# Mutating a minibinder against a WD repeat protein

The binder covers a mostly helical surface, with adjoining strands and loops, where hydrophobic side chains lie among charged and polar ones. The target is a WD repeat-containing protein from Cyanobacteriota, possibly a single domain of it.

Target sequence: MNNQHYLEQEIVDNDSLKTLIRAVTRSQGDFSLILARCNSRTLQNRIVKQLRKQCPVEIREVSLEQSANTLYTTITKKVGLEQPRALMVSSLESVSALDPLLIATNQVREEFRKFSCPLVLWVTDEVLQRLIRLVPDFESWATSVEFVKPAPKSAHYDKLKSVA

Starting binder, 67 residues: MRRYIRAPPPRFLESDYNRRFEEILREKEGEGYEFVKAYRFEDKNGRPFYYAIFRRPETEEERRRRQ

In silico complex, binder last:
């Protein structure tokens, strides 16, 4: 393994960024869930900076505190009476009581429809694995955008993608 | 208004793909599930593995209990 591999992880994938912008832009007026998969906070910050410059829709950013216990209620408290055209939540990986927060999210998942806008949820691999197990109904609504190491081009991976 | 029930997601190593995925697929389809997608991860040793997502429609009995 060489240092070139790690440097490539820090470069913004323009195709994935365009996909994310498209997902936010095309989902106006209805709730949609977008999982933005990224394992590097540095890369995430670069993507968010480019998103602020390039996305035609203003995105309301919400960062979770370590002490957060709920996802839905935290967003509503921070947004208040605003009617944002898009929401973006970060720092799930920093939440101390993450599993309870995710379980509660699945239980109140229908309330998210009241936002009536796209919700981008930044997830690391560890958070995504927990979301898959603990929040299956919420995950089933999601479209994913990946900012992770490219999958090796193998017949196994391509077949798994094509069966879907 | 159709709702789906997720199976607990099977986990398998990429190195076992040729044997494990076909076994899992037959088992889950035999239980009434359909394959949806898979997520690829790496374990702590850098070995790639998958979680496979399967779903089935809720039964009429399950639907009545939900109401």
């Amino acid at each position: 393994m060489n240092n070139q591999h790690y440097l490539e992880q820090e470069i913004v994938d323009n195709d994935s960024l365009k996909t994310l912008i498209r997902a936010v832009t095309r989902s106006q007026g209805d709730f949609s869930l977008i999982l933005a998969r990224c394992n590097s906070r540095t890369l995430q910050n670069r993507i968010v900076k480019q998103l602020r410059k390039q996305c035609p829709v203003e995105i309301r950013e919400v960062s979770l505190e370590q002490s957060a216990n709920t996802l839905y209620t935290t967003i509503t408290k921070k947004v208040g009476l605003e009617q944002p055209r898009a929401l973006m939540v970060s720092s799930l990986e920093s939440v101390s009581a993450l599993d309870p927060l995710l379980i509660a999210t699945n239980q109140v998942r229908e309330e998210f429809r009241k936002f009536s806008c796209p919700l981008v949820l930044w997830v690391t691999d560890e958070v995504l694995q927990r979301l898959i197990r603990l929040v299956p109904d919420f995950e089933s609504w999601a479209t994913s955008v990946e900012f992770v190491k490219p999958a090796p081009k193998s017949a196994h991976y391509d077949k798994l993608k094509s069966v879907a | 208004m159709r709702r789906y029930i997720r199976a607990p997601p099977p986990r398998f190593l990429e190195s076992d793909y040729n044997r494990r995925f076909e076994e899992i697929l037959r088992e889950k389809e035999g239980e009434g599930y359909e394959f949806v997608k898979a997520y690829r991860f790496e374990d702590k040793n850098g070995r790639p593995f998958y979680y496979a997502i399967f779903r089935r429609p809720e039964t009429e009995e399950e639907r009545r209990r939900r109401q």

All structures and outcomes here are computed, not measured, so real binding may differ. Each round mutates the baseline, the best binder so far, and mutations carry forward only where stated.

## Round 1

Binder Y17, F21 and F35 surround target L160, with Y17 also meeting target H156 and F35 target A164. Binder K37 forms a salt bridge with target E139. After Y17->Q + F21->M + F35->K + K37->H, how well is the design expected to bind?

Prediction: Probably far less well. Q17 only grazes H156, M21 and K35 still reach L160, and H37 hydrogen-bonds to E139. Losing three aromatic rings and a charge pair may be responsible, though no mutation is isolated.

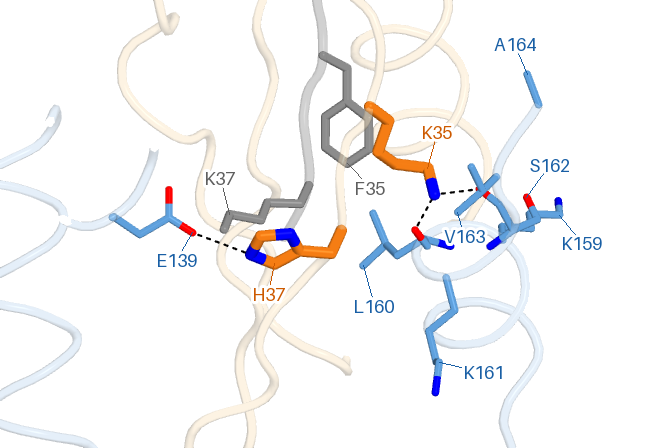
F35->K + K37->H near target L160 and E139, with old side chains gray, new ones orange and target residues blue. Each close-up shows one of several predicted models, with close polar atoms joined by dashes; some don't hold up in repeat predictions, and the text doesn't count them.

## Round 2

Binder R6 contacts target P136 and E139, P9 meets target I132, F35 meets target L160 and A164, and F41 lies against target R37, D125, L128, Q129 and I132. Is predicted binding gained or reduced with R6->W + P9->M + F35->V + F41->Y?

Prediction: Greatly reduced. The binder cannot be placed reliably, so contacts cannot show which mutation matters.

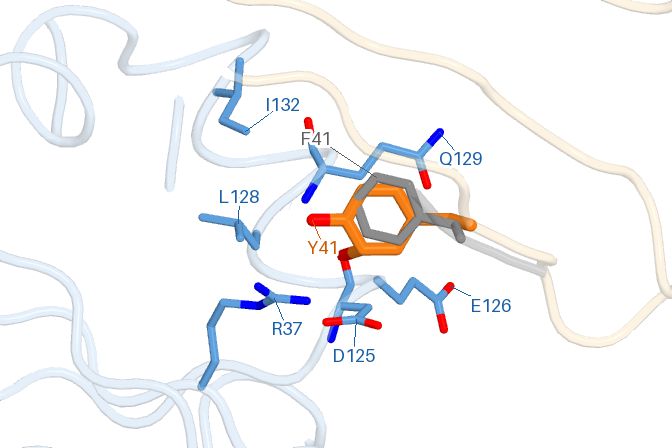
F41->Y beside target R37, D125, L128 and I132.

## Round 3

Binder R47, on the third strand, has no consistent target partner. Imagine changing only R47->E: how would modelled affinity compare?

Prediction: Higher, and E47 joins the baseline. It has no consistent partner either, so contacts do not explain the gain.

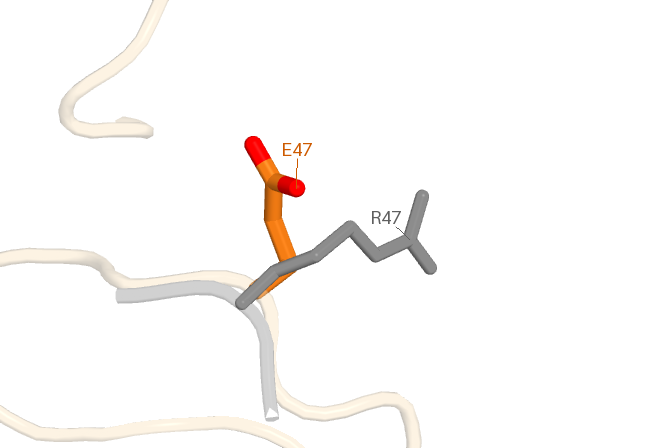
R47->E, with no target residue close enough to draw.

## Round 4

Binder A38, on the second strand, rests against target L160. In what direction, if any, would A38->K move predicted binding?

Prediction: Downward. K38 loses that contact, the binder shifts, and its R40 leaves target A151. A long, charged side chain probably fits poorly beside the leucine.

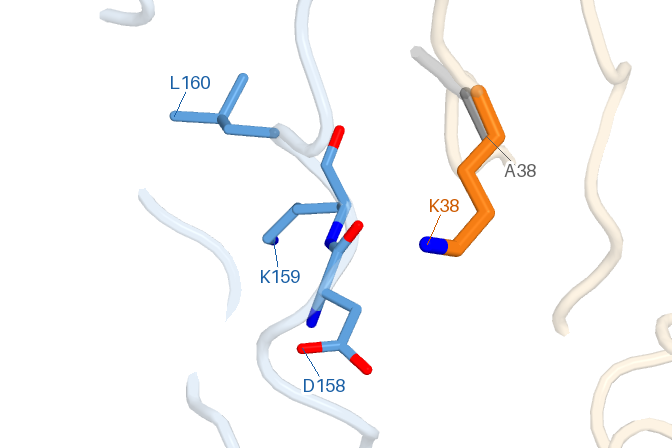
A38->K near target D158, K159 and L160.

## Round 5

Binder I5, on the first strand, makes no lasting target contact. What should I5->H do to target engagement?

Prediction: Probably little. H5 also finds no partner, suggesting a position outside the interface.

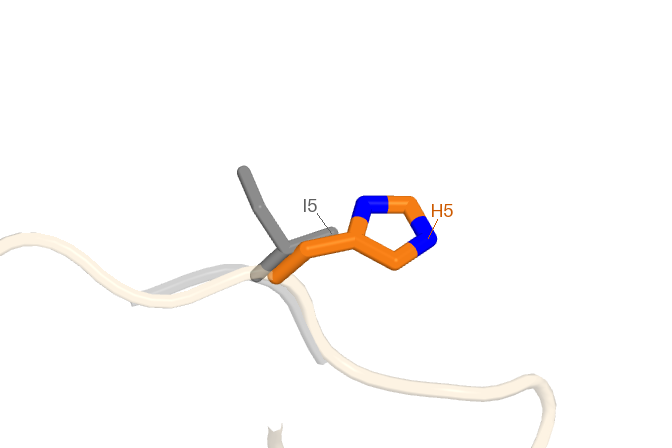
I5->H, with no target residue nearby.

## Round 6

Binder Y39, on the second strand, covers target L128, I132 and E139 and hydrogen-bonds to target E139 and S144. For Y39->I, which way does computed binding go?

Prediction: Downward. I39 still touches I132 and E139 but loses L128 and the hydrogen bonds, while binder R40 leaves target A151. Isoleucine seems to lack both the reach and the hydroxyl this site favors.

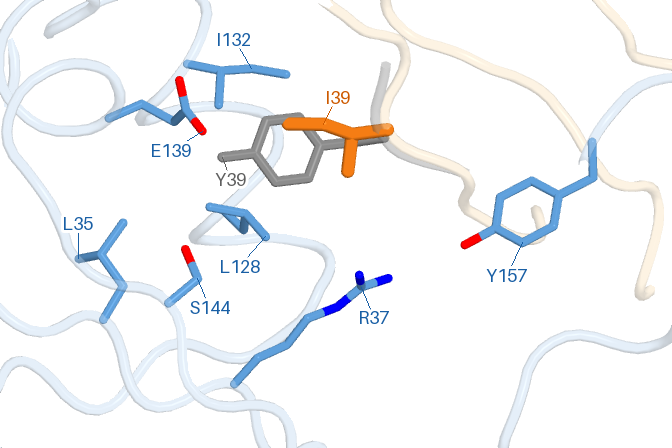
Y39->I among target L128, I132, E139 and S144.

## Round 7

Binder F35, on the second strand, now lies against target L160 and V163. After F35->Y, how well is the design expected to bind?

Prediction: Probably about as well. Y35 keeps both contacts and hydrogen-bonds to the L160 backbone, and binder F12 also reaches L160. The retained ring may matter more than the added hydroxyl.

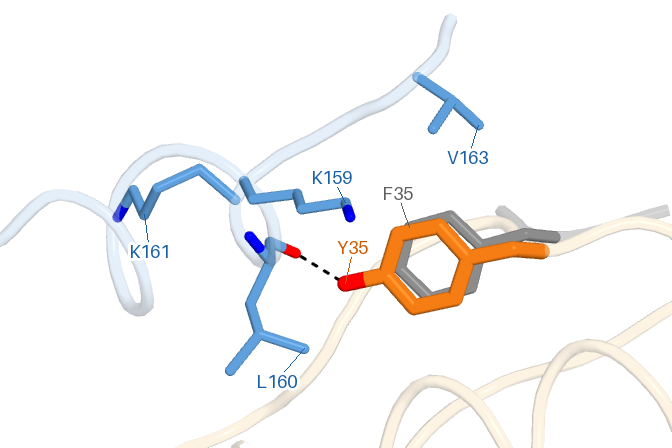
F35->Y beside target L160 and V163.

## Round 8

Binder P9, on the first strand, sits against target I132. Is predicted binding gained or reduced with P9->L?

Prediction: Sharply reduced. No dependable bound arrangement emerges. Proline's rigidity may hold this stretch in shape, which would also fit round 2, where methionine replaces it.

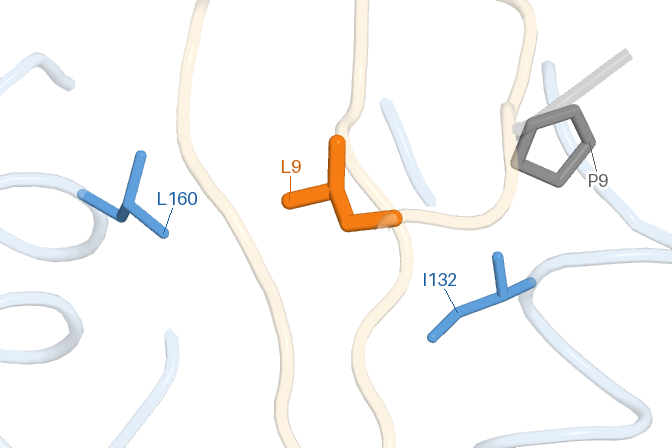
P9->L laid onto the earlier design's pose, near target I132 and L160.

## Round 9

Binder F21 reaches from the helix to target L160. With F21->L as the only difference, how would modelled affinity compare?

Prediction: Lower than the baseline's. L21 makes no stable target contact, probably because leucine is too short.

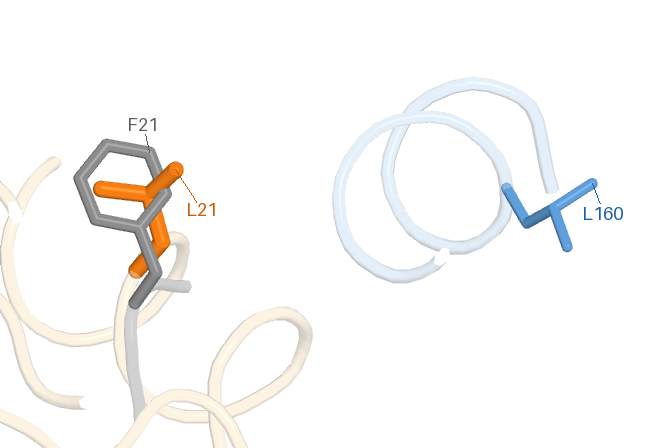
F21->L beside target L160.

## Round 10

The baseline still has F21 against target L160. Which way, if any, would F21->M move predicted binding?

Prediction: Downward. M21 does reach L160, and binder Y17 and F35 pick up target Y157 and K161 respectively. Together with round 9, this suggests that the ring's broad, rigid surface matters as well as its reach.

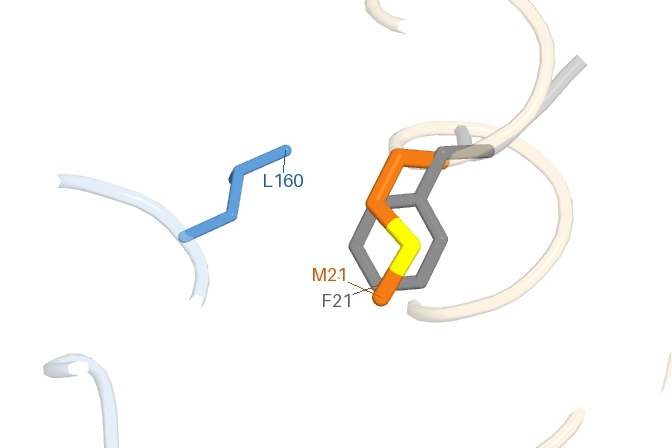
F21->M beside target L160.

## Round 11

Binder E14, in the helix, only brushes target S154 and H156. What is the expected consequence of E14->S for engagement?

Prediction: Probably much weaker engagement. S14 loses touch and the binder shifts, bringing its N18 onto target H156 and its Y51 onto target I132. Glutamate may help set the orientation, but its light contacts hardly explain so large a loss.

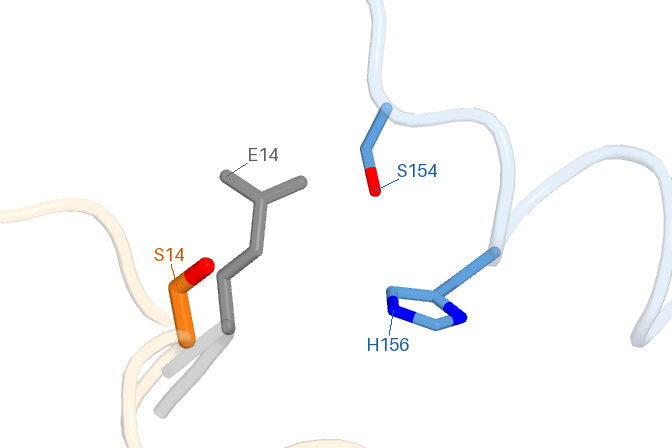
E14->S near target S154 and H156.

## Round 12

Binder I5, P10 and R11 on the first strand, and E29 in the helix, all lack regular target contacts. For I5->H + P10->V + R11->K + E29->R, which way does computed binding go?

Prediction: Upward, and all four enter the baseline. None gains a regular partner, but binder R6 adds a hydrogen bond to the backbone of target I132. The effect may be indirect and cannot be assigned to one mutation, although I5->H alone changes little in round 5.

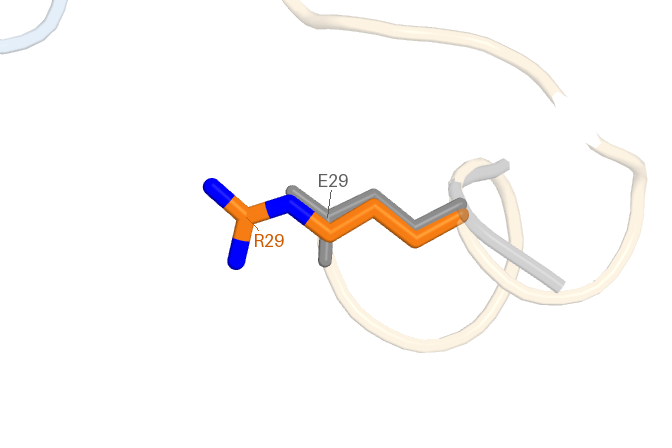
E29->R, with no target residue within drawing range.

## Round 13

Binder N18, in the helix, skims target H156. After N18->D, how well is the design expected to bind?

Prediction: Probably about as well. D18 skims H156 too, apparently too lightly for its charge to count.

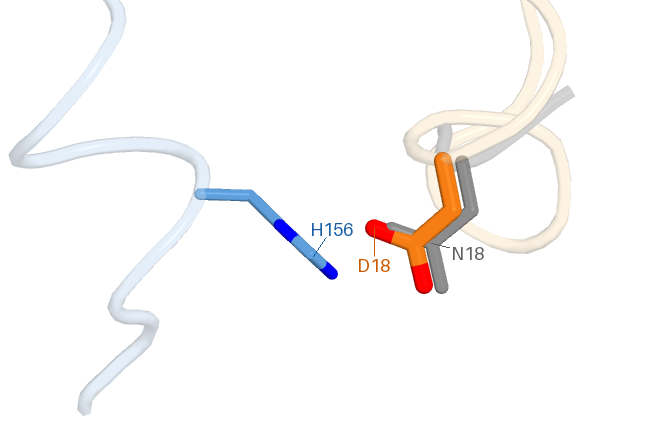
N18->D near target H156.

## Round 14

Binder K37, on the second strand, pairs with target E139 and hydrogen-bonds to the backbone of target A142. Is predicted binding gained or reduced with K37->R?

Prediction: Reduced. Arginine keeps the salt bridge but loses the backbone bond, while binder Y50 gains a hydrogen bond to target S154. Lysine's compact tip may serve both partners better.

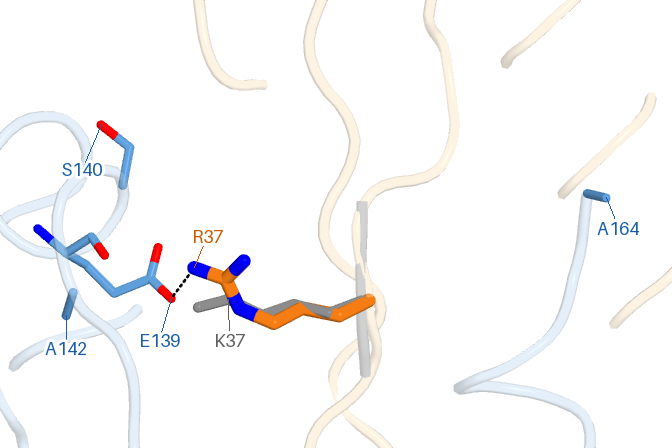
K37->R near target E139, S140 and A142.

## Round 15

Binder R3 forms a salt bridge with target E110, and E14 now hydrogen-bonds to target S154. Binder R40 bonds through its backbone to target R37 and touches target Y157, while binder Y50 covers target Y157 and L160. How would modelled affinity compare after R3->N + E14->Q + R40->M + Y50->V?

Prediction: Lower. Q14 and M40 preserve their contacts, but N3 loses the salt bridge and V50 loses Y157. Either loss could contribute, as neither is tested alone.

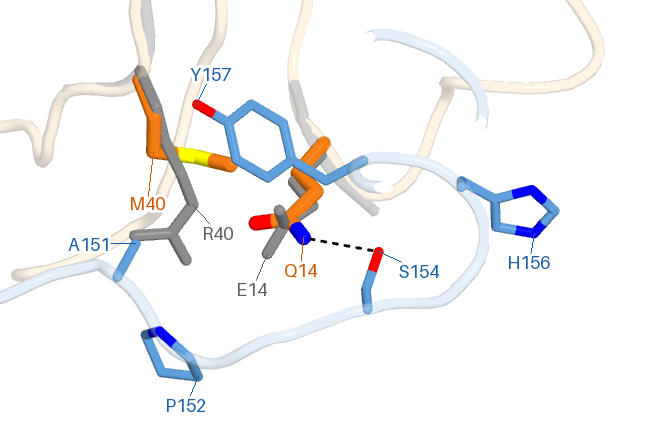
R40->M + E14->Q near target S154, H156 and Y157.

## Round 16

Binder Y39 still covers target L128, I132 and E139, hydrogen-bonding to the last. In what direction, if any, would Y39->S move predicted binding?

Prediction: Downward. S39 merely grazes I132, and binder R6 loses its bond to that residue's backbone, although new contacts appear elsewhere. As in round 6, a smaller side chain seems unable to span the site.

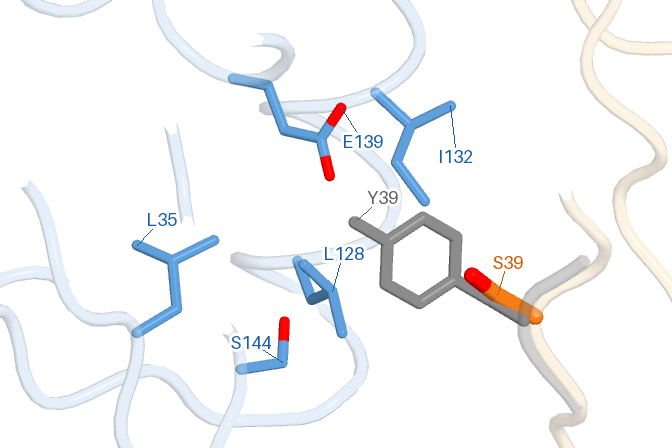
Y39->S among target L128, I132 and E139.

## Round 17

Binder N18 remains in faint contact with target H156. What should N18->K do to engagement?

Prediction: Probably little. K18 has no settled partner. With either charge tolerated, this position appears peripheral.

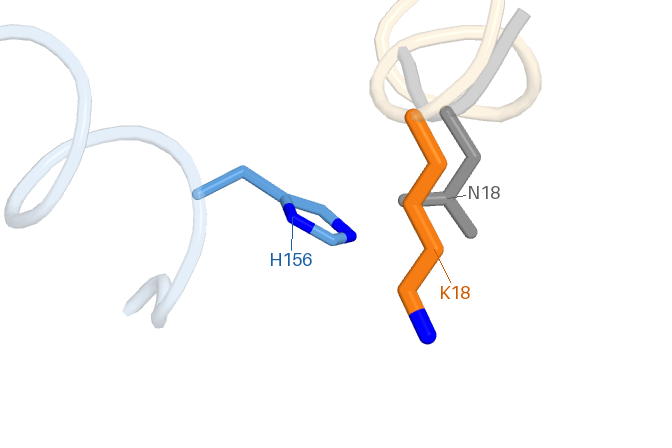
N18->K near target H156.

## Round 18

Binder P8, on the first strand, has no persistent target contact. For P8->V, which way does computed binding go?

Prediction: Upward, and V8 joins the baseline. It has no persistent contact either, but binder R2 now meets target R113, despite their like charges, and binder Y4 meets target E110. Binder R3 loses its salt bridge, and binder R6 leaves target I132 and P136. Removing proline may let this end of the chain settle differently, though the mixed changes give no clear cause.

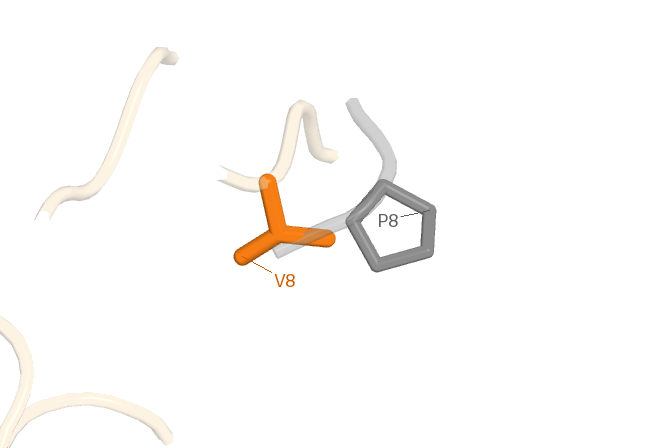
P8->V, with no target residue close by.

## Round 19

Binder F41, on the second strand, nestles among target R37, D125, L128, Q129 and I132. After F41->S, how well is the design expected to bind?

Prediction: Probably far less well. S41 offers only a hydrogen bond to D125, and binder R2 and Y4 lose their contacts. Serine likely leaves empty the space that the ring fills.

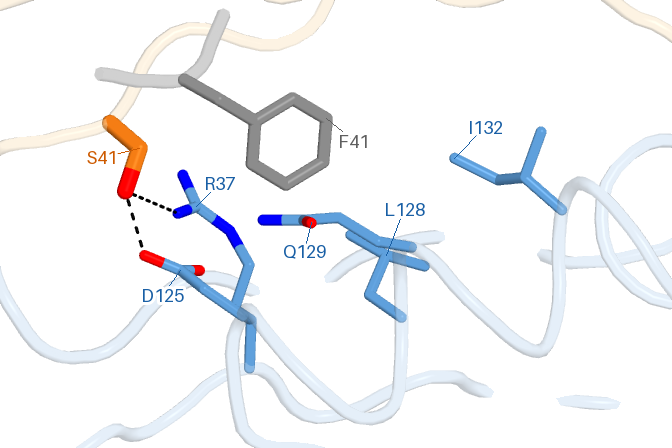
F41->S among target R37, D125, L128, Q129 and I132.

## The final design and what the target wants

The best design comes from round 18 and carries I5->H + P8->V + P10->V + R11->K + E29->R + R47->E. It is predicted to bind far better than the start, with a confidently modelled interface.

Final sequence: MRRYHRAVPVKFLESDYNRRFEEILREKRGEGYEFVKAYRFEDKNGEPFYYAIFRRPETEEERRRRQ

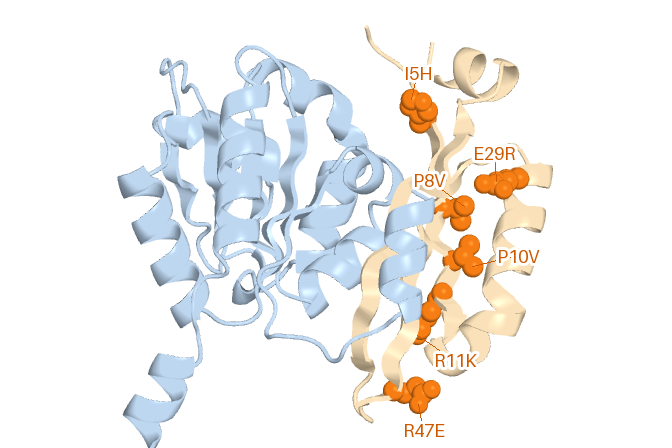
The final complex, with the target pale blue, the binder pale orange and side chains that differ from the start as orange spheres.

The predictions favor covering two hydrophobic patches. Around target L128 and I132, they prefer large aromatics at binder Y39 and F41, with proline at position 9. Around target L160, they prefer phenylalanine at binder position 21 and a small alanine at 38, while 35 accepts phenylalanine or tyrosine. Among the polar contacts, they favor lysine at binder position 37, facing target E139 and A142, and glutamate over serine at 14, near target S154.

They disfavor shrinking the aromatics at 21, 39 and 41, placing lysine at 38 or replacing P9, while binder positions 5 and 18 tolerate the changes tried. Every predicted gain comes from positions without consistent target contact, so the favored approach is to preserve the interface side chains and vary those around them.